Engineer: The target is a methyltransferase domain-containing protein from the Cyanobacteriota/Melainabacteria group: MAAPGEKKESHADAQREYFRTRVGVFIQPIPDEILARTQKIAESAELSESSQVLDVGTGTGALITHFLSLGVKEKNITGVDLSDEMLNVARERYPEVHFIKADILDADTVIGKPEQFDAVFFNACFGNLFDQKMALQKTQALLRAGGSIIISHPLGKRFVKALHDSDPSIVPFFLPEKDQLEKWAKELEMKLVEFVDEHDFYLARLIK

The starting design is a 69-residue minibinder: MAERLLRIFIDLLREGAKNDEDLGRYFADFTFQLEYASSSTAEIFRVFDEAEAVYRKAKEKRRRRRRRR

Predicted structure:
């Protein structure tokens, strides 16, 4: 029996190696139009200063400035990424955020405590995941009742397709169509309550 | 900015094609960088379309060469 866990770890290794040498790309200033869209993404989860936030694929922490602007306390933010090199930049920027080097698919062992988050974000990383449904399942278990999962990209589905077409080993998947999300939401006892699929912006909100 | 990134990418493709390198890696690197290269999404996608056309031509030439062997 070929090892399913071996394929997951091989994918995680490829992700780590690709991004390890490319941190310089992701520390560049974010263009104003993109920054406005990531602000809109952060606003979609209806955060407050007491919100507990999980940022999956946090990278250098691009969304975190928006969580803080919405009043979320730095200590209530958890960022997860496969790349320690990316996280080193994020840790310098946000020393009181809890950053974890991990695969989100291992969330039950590395984060542990269920039902602790009000919102989970998959911004600009969902196409990179080894198993999109499993990532939703793992993070659904971490949400409080009424909590949200946000799937987003500030350049939209077309840009993720462009990334996929350029290197499917790094971006193996597209952003899901609405009917796929409705099917997964039903299976995971969640509701799809917002779906925006514009040529330059993608946002899906699932509520537990 | 985006135009300069495109010129660099085209040059890298030419060098990569001569050196039998993985052209997809150059295109992936270009595509990830493009998100940071302009405040205009219209410019981003216009430049991407041009880059993709150049990439597809380079990739097709590589495939024809490999089939002859």
């Amino acid at each position: 029996m070929a090892a399913p866990g071996e394929k997951k770890e091989s994918h995680a290794d490829a992700q780590r190696e690709y991004f390890r040498t490319r941190v310089g790309v992701f520390i560049q200033p974010i263009p104003d139009e993109i920054l406005a869209r990531t602000q809109k993404i952060a606003e979609s989860a209806e955060l407050s200063e007491s919100s507990q936030v999980l940022d999956v694929g946090t990278g250098t922490g691009a969304l975190i400035t928006h969580f803080l602007s919405l009043g979320v306390k730095e200590k209530n933010i958890t960022g997860v990424d496969l790349s320690d090199e990316m996280l080193n930049v994020a840790r310098e920027r946000y020393p009181e955020v809890h950053f974890i080097k991990a695969d989100i698919l291992d969330a039950d062992t590395v984060i542990g405590k269920p039902e602790q988050f009000d919102a989970v974000f998959f911004n600009a990383c969902f196409g990179n995941l080894f198993d999109q449904k499993m990532a939703l399942q793992k993070t659904q278990a971490l949400l409080r009742a009424g909590g949200s999962i946000i799937i987003s990209h500030p350049l939209g589905k077309r840009f993720v397709k462009a990334l996929h077409d350029s290197d499917p080993s790094i971006v193996p998947f597209f952003l899901p169509e609405k009917d796929q999300l409705e099917k997964w939401a039903k299976e995971l006892e969640m509701k799809l309550v917002e779906f925006v699929d514009e040529h330059d912006f993608y946002l899906a909100r699932l509520i537990k | 900015m985006a135009e300069r990134l495109l010129r660099i990418f085209i040059d890298l493709l030419r060098e990569g094609a001569k050196n039998d390198e993985d052209l997809g890696r150059y295109f992936a690197d270009f595509t990830f960088q493009l998100e940071y290269a302009s405040s205009s999404t219209a410019e981003i996608f216009r430049v991407f379309d041009e880059a993709e056309a150049v990439y597809r031509k380079a990739k097709e030439k590589r495939r024809r060469r490999r089939r002859r062997r």

What does the site look like?

Analyst: The binder's second helix lays Thr31, Phe32 and Tyr36 across a largely hydrophobic target surface that includes Tyr18, Phe26, Phe159 and Leu163. Its third helix runs past the target's Arg37, Arg158 and Ala162. All structures and binding effects here come from computation rather than measurement. Each edit is made on the best design so far, called the reference.

Engineer: Classify the effect of glutamate in place of Phe48 on affinity: enhancing, neutral or detrimental?

Analyst: Strongly detrimental, by prediction. Phe48, in the third helix, rests against the target's Ala162, and with glutamate the binder cannot be placed reliably. A charge is probably costly in that nonpolar contact. Phenylalanine stays.

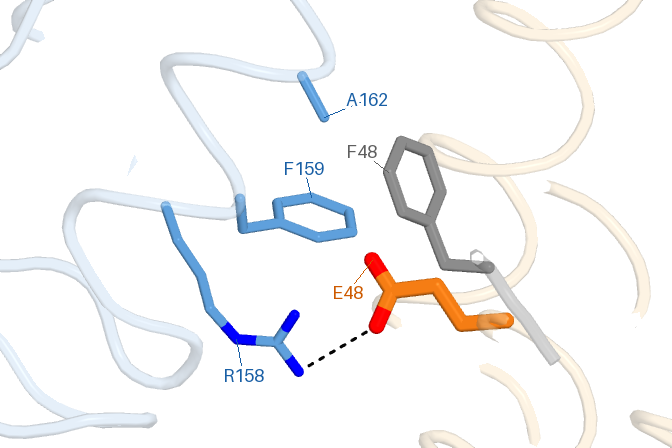
Glutamate (orange) in place of Phe48 (gray), with the target's Arg158, Phe159 and Ala162 in blue. Throughout, dashed lines are the polar contacts of just the one model drawn; some don't hold up in repeat predictions, and the text doesn't count them.

Engineer: True or false: glutamate in place of Arg4 would favor binding.

Analyst: True, as modelled. Neither side chain at this first-helix position keeps contact with the target, and the binder's Thr41 loses a hydrogen bond to the target's Arg37, so the contacts don't explain the gain. This design becomes the reference.

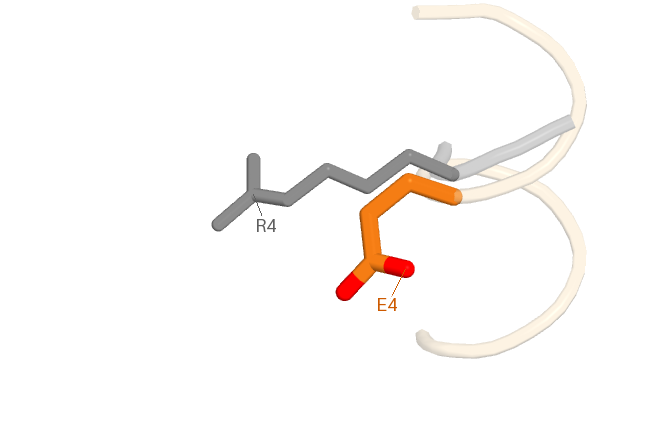
Glutamate in place of Arg4, with no target residue near enough to draw.

Engineer: So if I introduce tyrosine in place of Ser40, does binding go down?

Analyst: Yes, predicted binding drops sharply. This loop serine only grazes the target's Glu33, and the tyrosine design has no dependable bound arrangement. Perhaps the loop has no room for a large ring. Serine is kept.

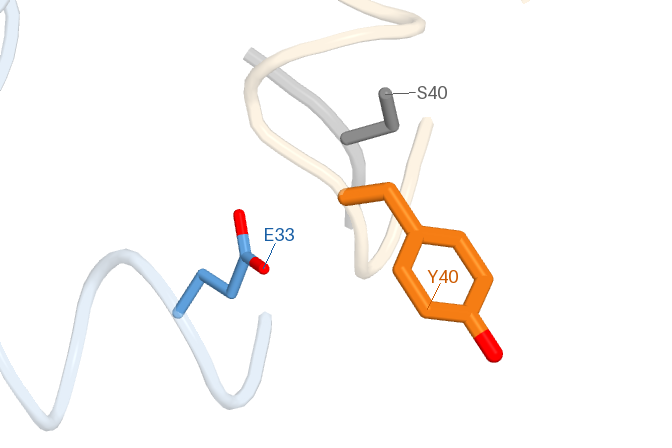
Tyrosine in place of Ser40, beside the target's Glu33.

Engineer: Describe how the design with methionine in place of Ala28 binds compared with the reference.

Analyst: It is predicted to bind more tightly. From the second helix, alanine scarcely reaches the target's Tyr18, Ser166 and Asp167. Methionine packs against these and also Leu163 and Ile170, so its long, flexible side chain seems to fill space that alanine leaves empty. Met28 joins Glu4 in the reference.

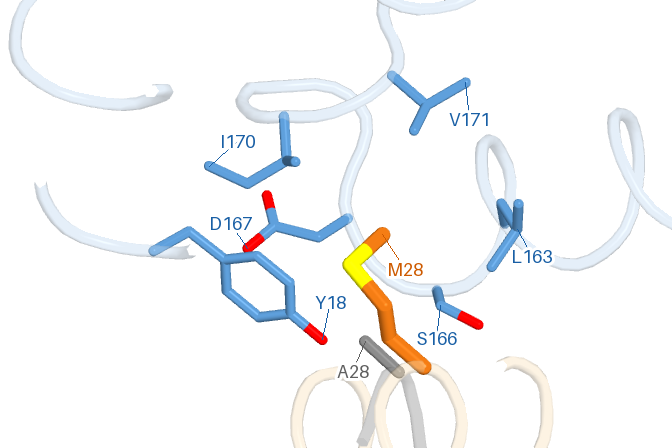
Methionine in place of Ala28, among the target's Tyr18, Leu163, Ser166, Asp167, Ile170 and Val171.

Engineer: Categorise leucine in place of Thr31: affinity-enhancing, affinity-reducing or affinity-neutral.

Analyst: Affinity-enhancing, in the prediction. Threonine touches the target's Phe159 and Leu163; leucine keeps both and adds Ala162. A wholly nonpolar side chain that favors helices plausibly suits this patch better. Elsewhere, the binder's Asp22 no longer sits near the target's like-charged Asp167, and Met28 loses the target's Ser166. Leu31 is carried forward too.

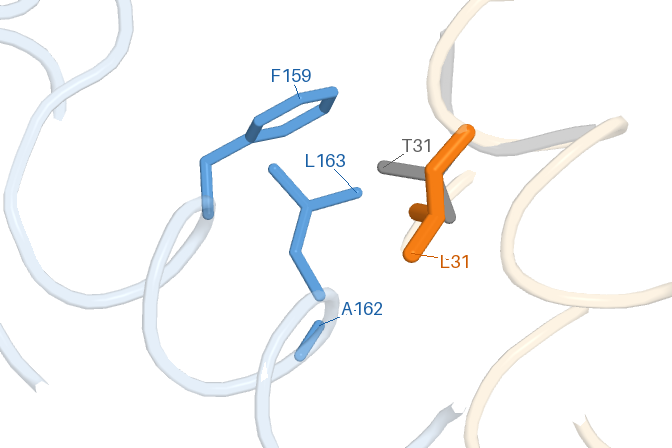
Leucine in place of Thr31, with the target's Phe159, Ala162 and Leu163.

Engineer: How would you classify glutamate in place of Arg65?

Analyst: Neutral for computed affinity. Neither residue, near the end of the third helix, engages the target steadily, so the reversed charge has no obvious partner. The reference stands.

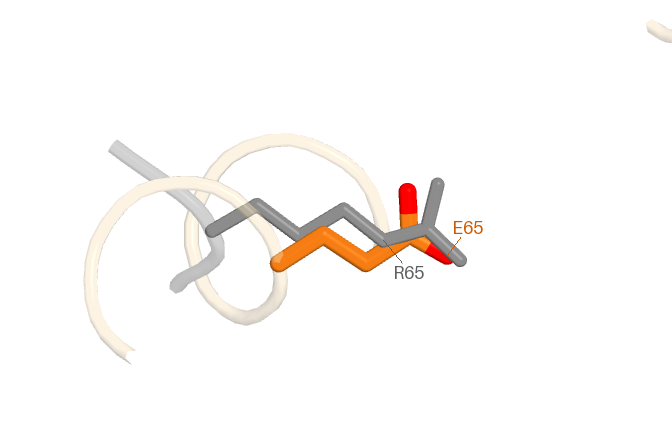
Glutamate in place of Arg65, with no target residue close enough to show.

Engineer: True or false: alanine in place of Glu52 would favor binding.

Analyst: False; predicted binding is about the same. This third-helix glutamate forms a salt bridge with the target's Arg158 but also lies near its Asp165. Alanine removes attraction and repulsion together, and the two may cancel. Glu52 remains.

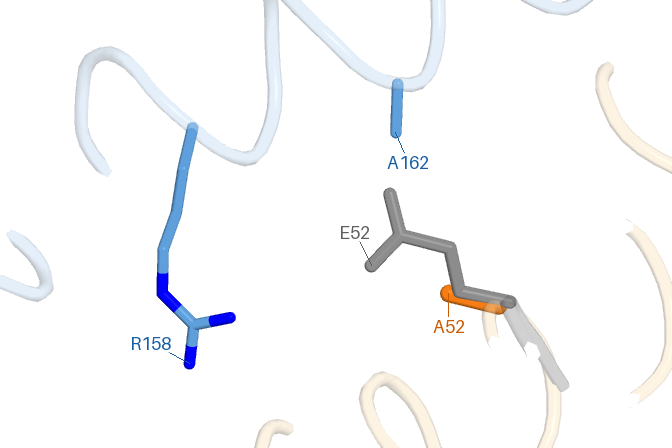
Alanine in place of Glu52, with the target's Arg158 and Ala162.

Engineer: If I put threonine in place of Ser39, does binding go down?

Analyst: No, modelled binding holds steady. Either loop residue just brushes the target's Pro31 and Glu33, so the extra methyl group apparently finds little to pack against. The edit is not kept.

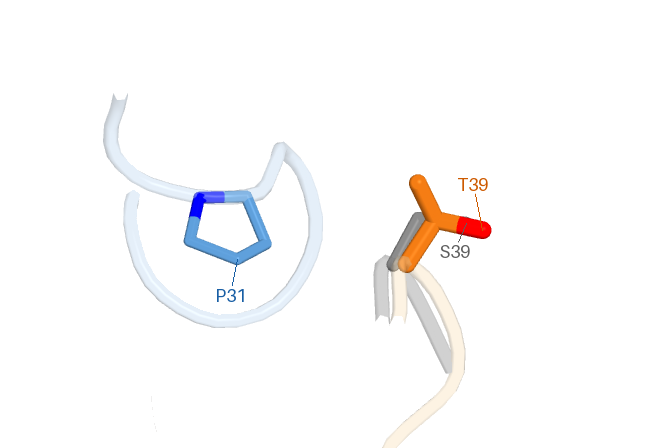
Threonine in place of Ser39, near the target's Pro31.

Engineer: How does the design with serine in place of Leu31 compare with the reference?

Analyst: It is expected to bind more weakly. Serine retains the target's Phe159 but gives up Ala162 and Leu163, probably being too small and polar to cover the patch. New contacts elsewhere, including a salt bridge from the binder's Arg56 to the target's Asp165, don't make up the difference. Leucine stays.

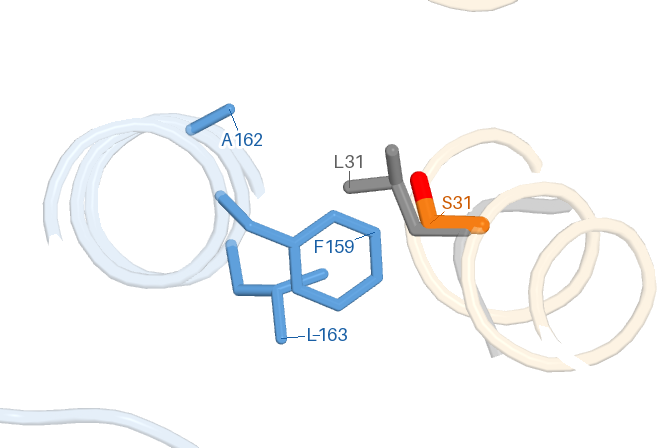
Serine in place of Leu31, with the target's Phe159, Ala162 and Leu163.

Engineer: Categorise phenylalanine in place of Tyr55.

Analyst: Affinity-neutral, as computed. From the third helix, both rings make only glancing contact with the target's Asp165 and Ser166, suggesting that the hydroxyl contributes little. The reference is unchanged.

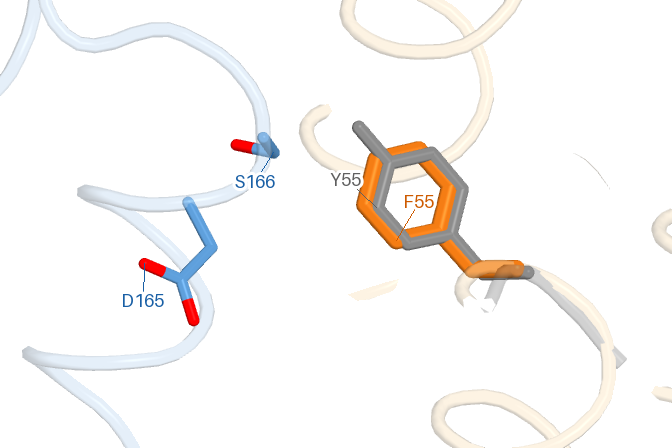
Phenylalanine in place of Tyr55, near the target's Asp165 and Ser166.

Engineer: Is asparagine in place of Gly24 enhancing, neutral or detrimental?

Analyst: Detrimental to predicted affinity. Glycine, in the second helix, hardly meets the target's Ser166, whereas asparagine packs against it and hydrogen-bonds to its backbone. However, the binder's Met28 loses the target's Val171, and Glu52 loses its salt bridge to the target's Arg158. Making room for asparagine may disturb more than the new bond repays. Glycine stays.

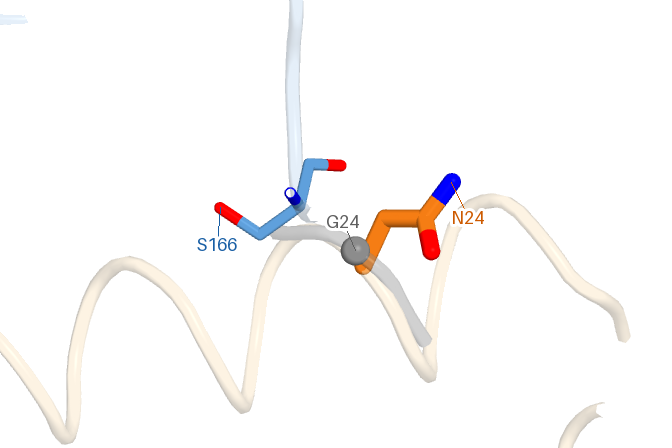
Asparagine in place of Gly24, beside the target's Ser166.

Engineer: True or false: methionine in place of Leu31 would favor binding.

Analyst: False; it is predicted to disfavor binding. Methionine meets the same target residues, Phe159, Ala162 and Leu163, so contacts alone don't explain the loss. Leucine's branched, less flexible side chain may fit more snugly, and it is retained.

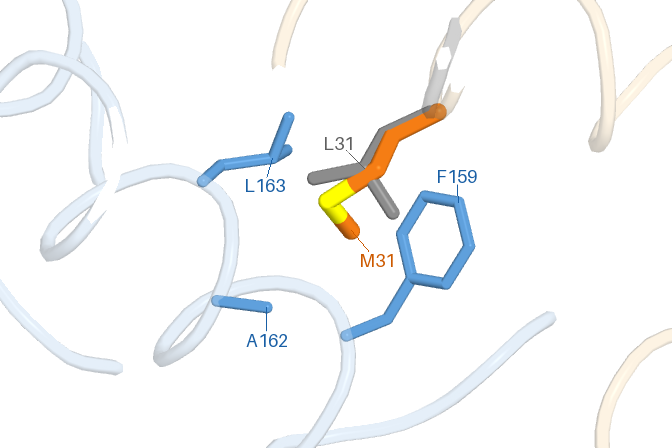
Methionine in place of Leu31, with the target's Phe159, Ala162 and Leu163.

Engineer: So with aspartate in place of Ser38, does binding go down?

Analyst: No, it is expected to hold steady. The loop serine's faint contact with the target's Pro31 disappears, as does the packing of the binder's Tyr36 and Thr41 against the target's Val25 and Glu33, respectively. These losses seem tolerable, but the reference keeps serine.

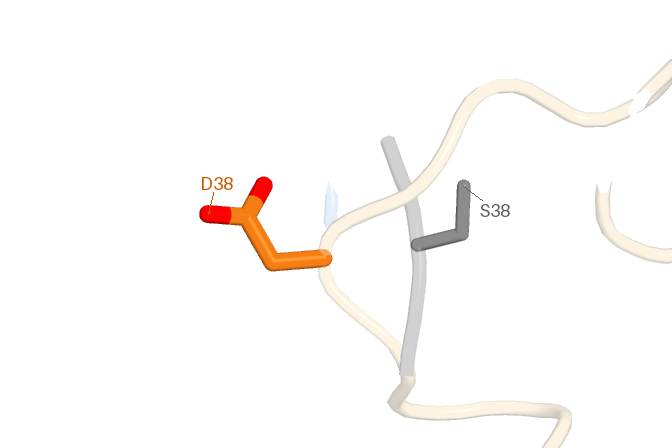
Aspartate in place of Ser38, with no target residue near enough to draw.

Engineer: Describe how the design with phenylalanine in place of Leu31 binds.

Analyst: Far more weakly than the reference, by prediction. The ring keeps the target's Ala162 but loses Phe159 and Leu163, and the binder's Phe27 and Glu52 lose contacts too. It is probably too bulky and rigid to settle where leucine does. The edit is dropped.

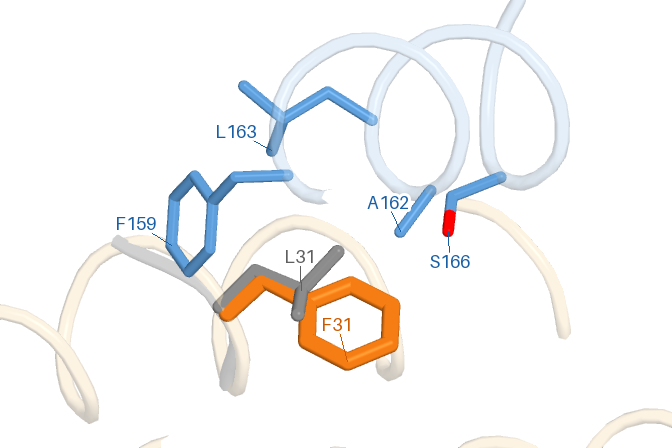
Phenylalanine in place of Leu31, with the target's Phe159, Ala162, Leu163 and Ser166.

Engineer: Categorise leucine in place of Phe48.

Analyst: Affinity-neutral, as modelled. In the reference, Phe48 lies against the target's Arg158, Phe159 and Ala162. Leucine loses Phe159, while the binder's Ile44 and Phe45 gain packing on the target's Leu155 and Arg158, which may compensate. Given the glutamate result, nonpolar character seems to matter more here than a ring. Phe48 stays.

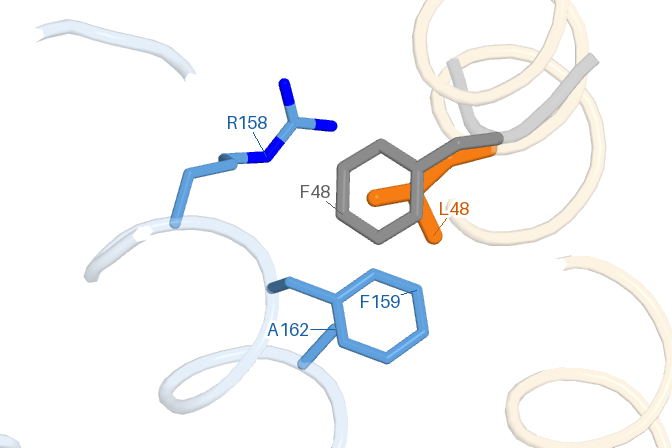
Leucine in place of Phe48, with the target's Arg158, Phe159 and Ala162.

Engineer: Which design is best overall?

Analyst: The one with glutamate in place of Arg4, methionine in place of Ala28 and leucine in place of Thr31. It has a confidently modelled interface and is predicted to bind far better than the start: MAEELLRIFIDLLREGAKNDEDLGRYFMDFLFQLEYASSSTAEIFRVFDEAEAVYRKAKEKRRRRRRRR

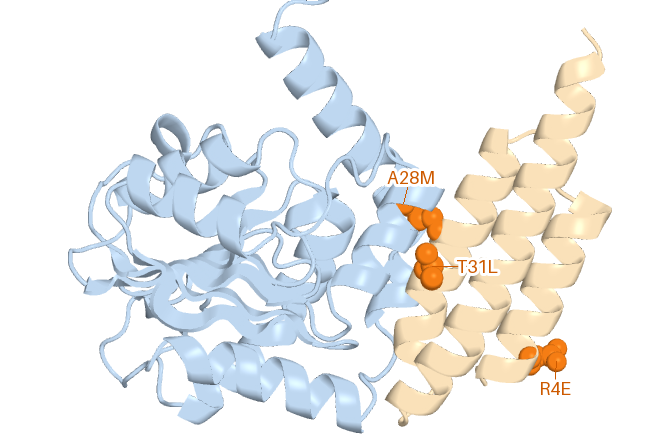
The whole final complex, target pale blue and binder pale orange, with the binder's Glu4, Met28 and Leu31 as orange spheres.

Engineer: What does this target want from a binder?

Analyst: The predictions favor a hydrophobic face on the second helix. That means a long side chain such as methionine at 28, reaching the target's Tyr18, Leu163 and Ile170, and leucine at 31, covering its Phe159, Ala162 and Leu163. On the third helix, they favor a nonpolar residue at 48, either phenylalanine or leucine. Glu4 is also favored, for unclear reasons.

The binder's Phe32 and Tyr36 extend the packing, and its Arg25, Asp29 and Asp49 form salt bridges with the target's Asp167, Arg22 and Arg158, respectively, though no edit tests them. The edits at binder positions 38, 39, 52, 55 and 65 make little difference.

The predictions argue against glutamate at 48, tyrosine at 40 and asparagine at 24. At 31, shape appears to count alongside hydrophobicity: serine, threonine and methionine all fall short of leucine, and phenylalanine falls far short.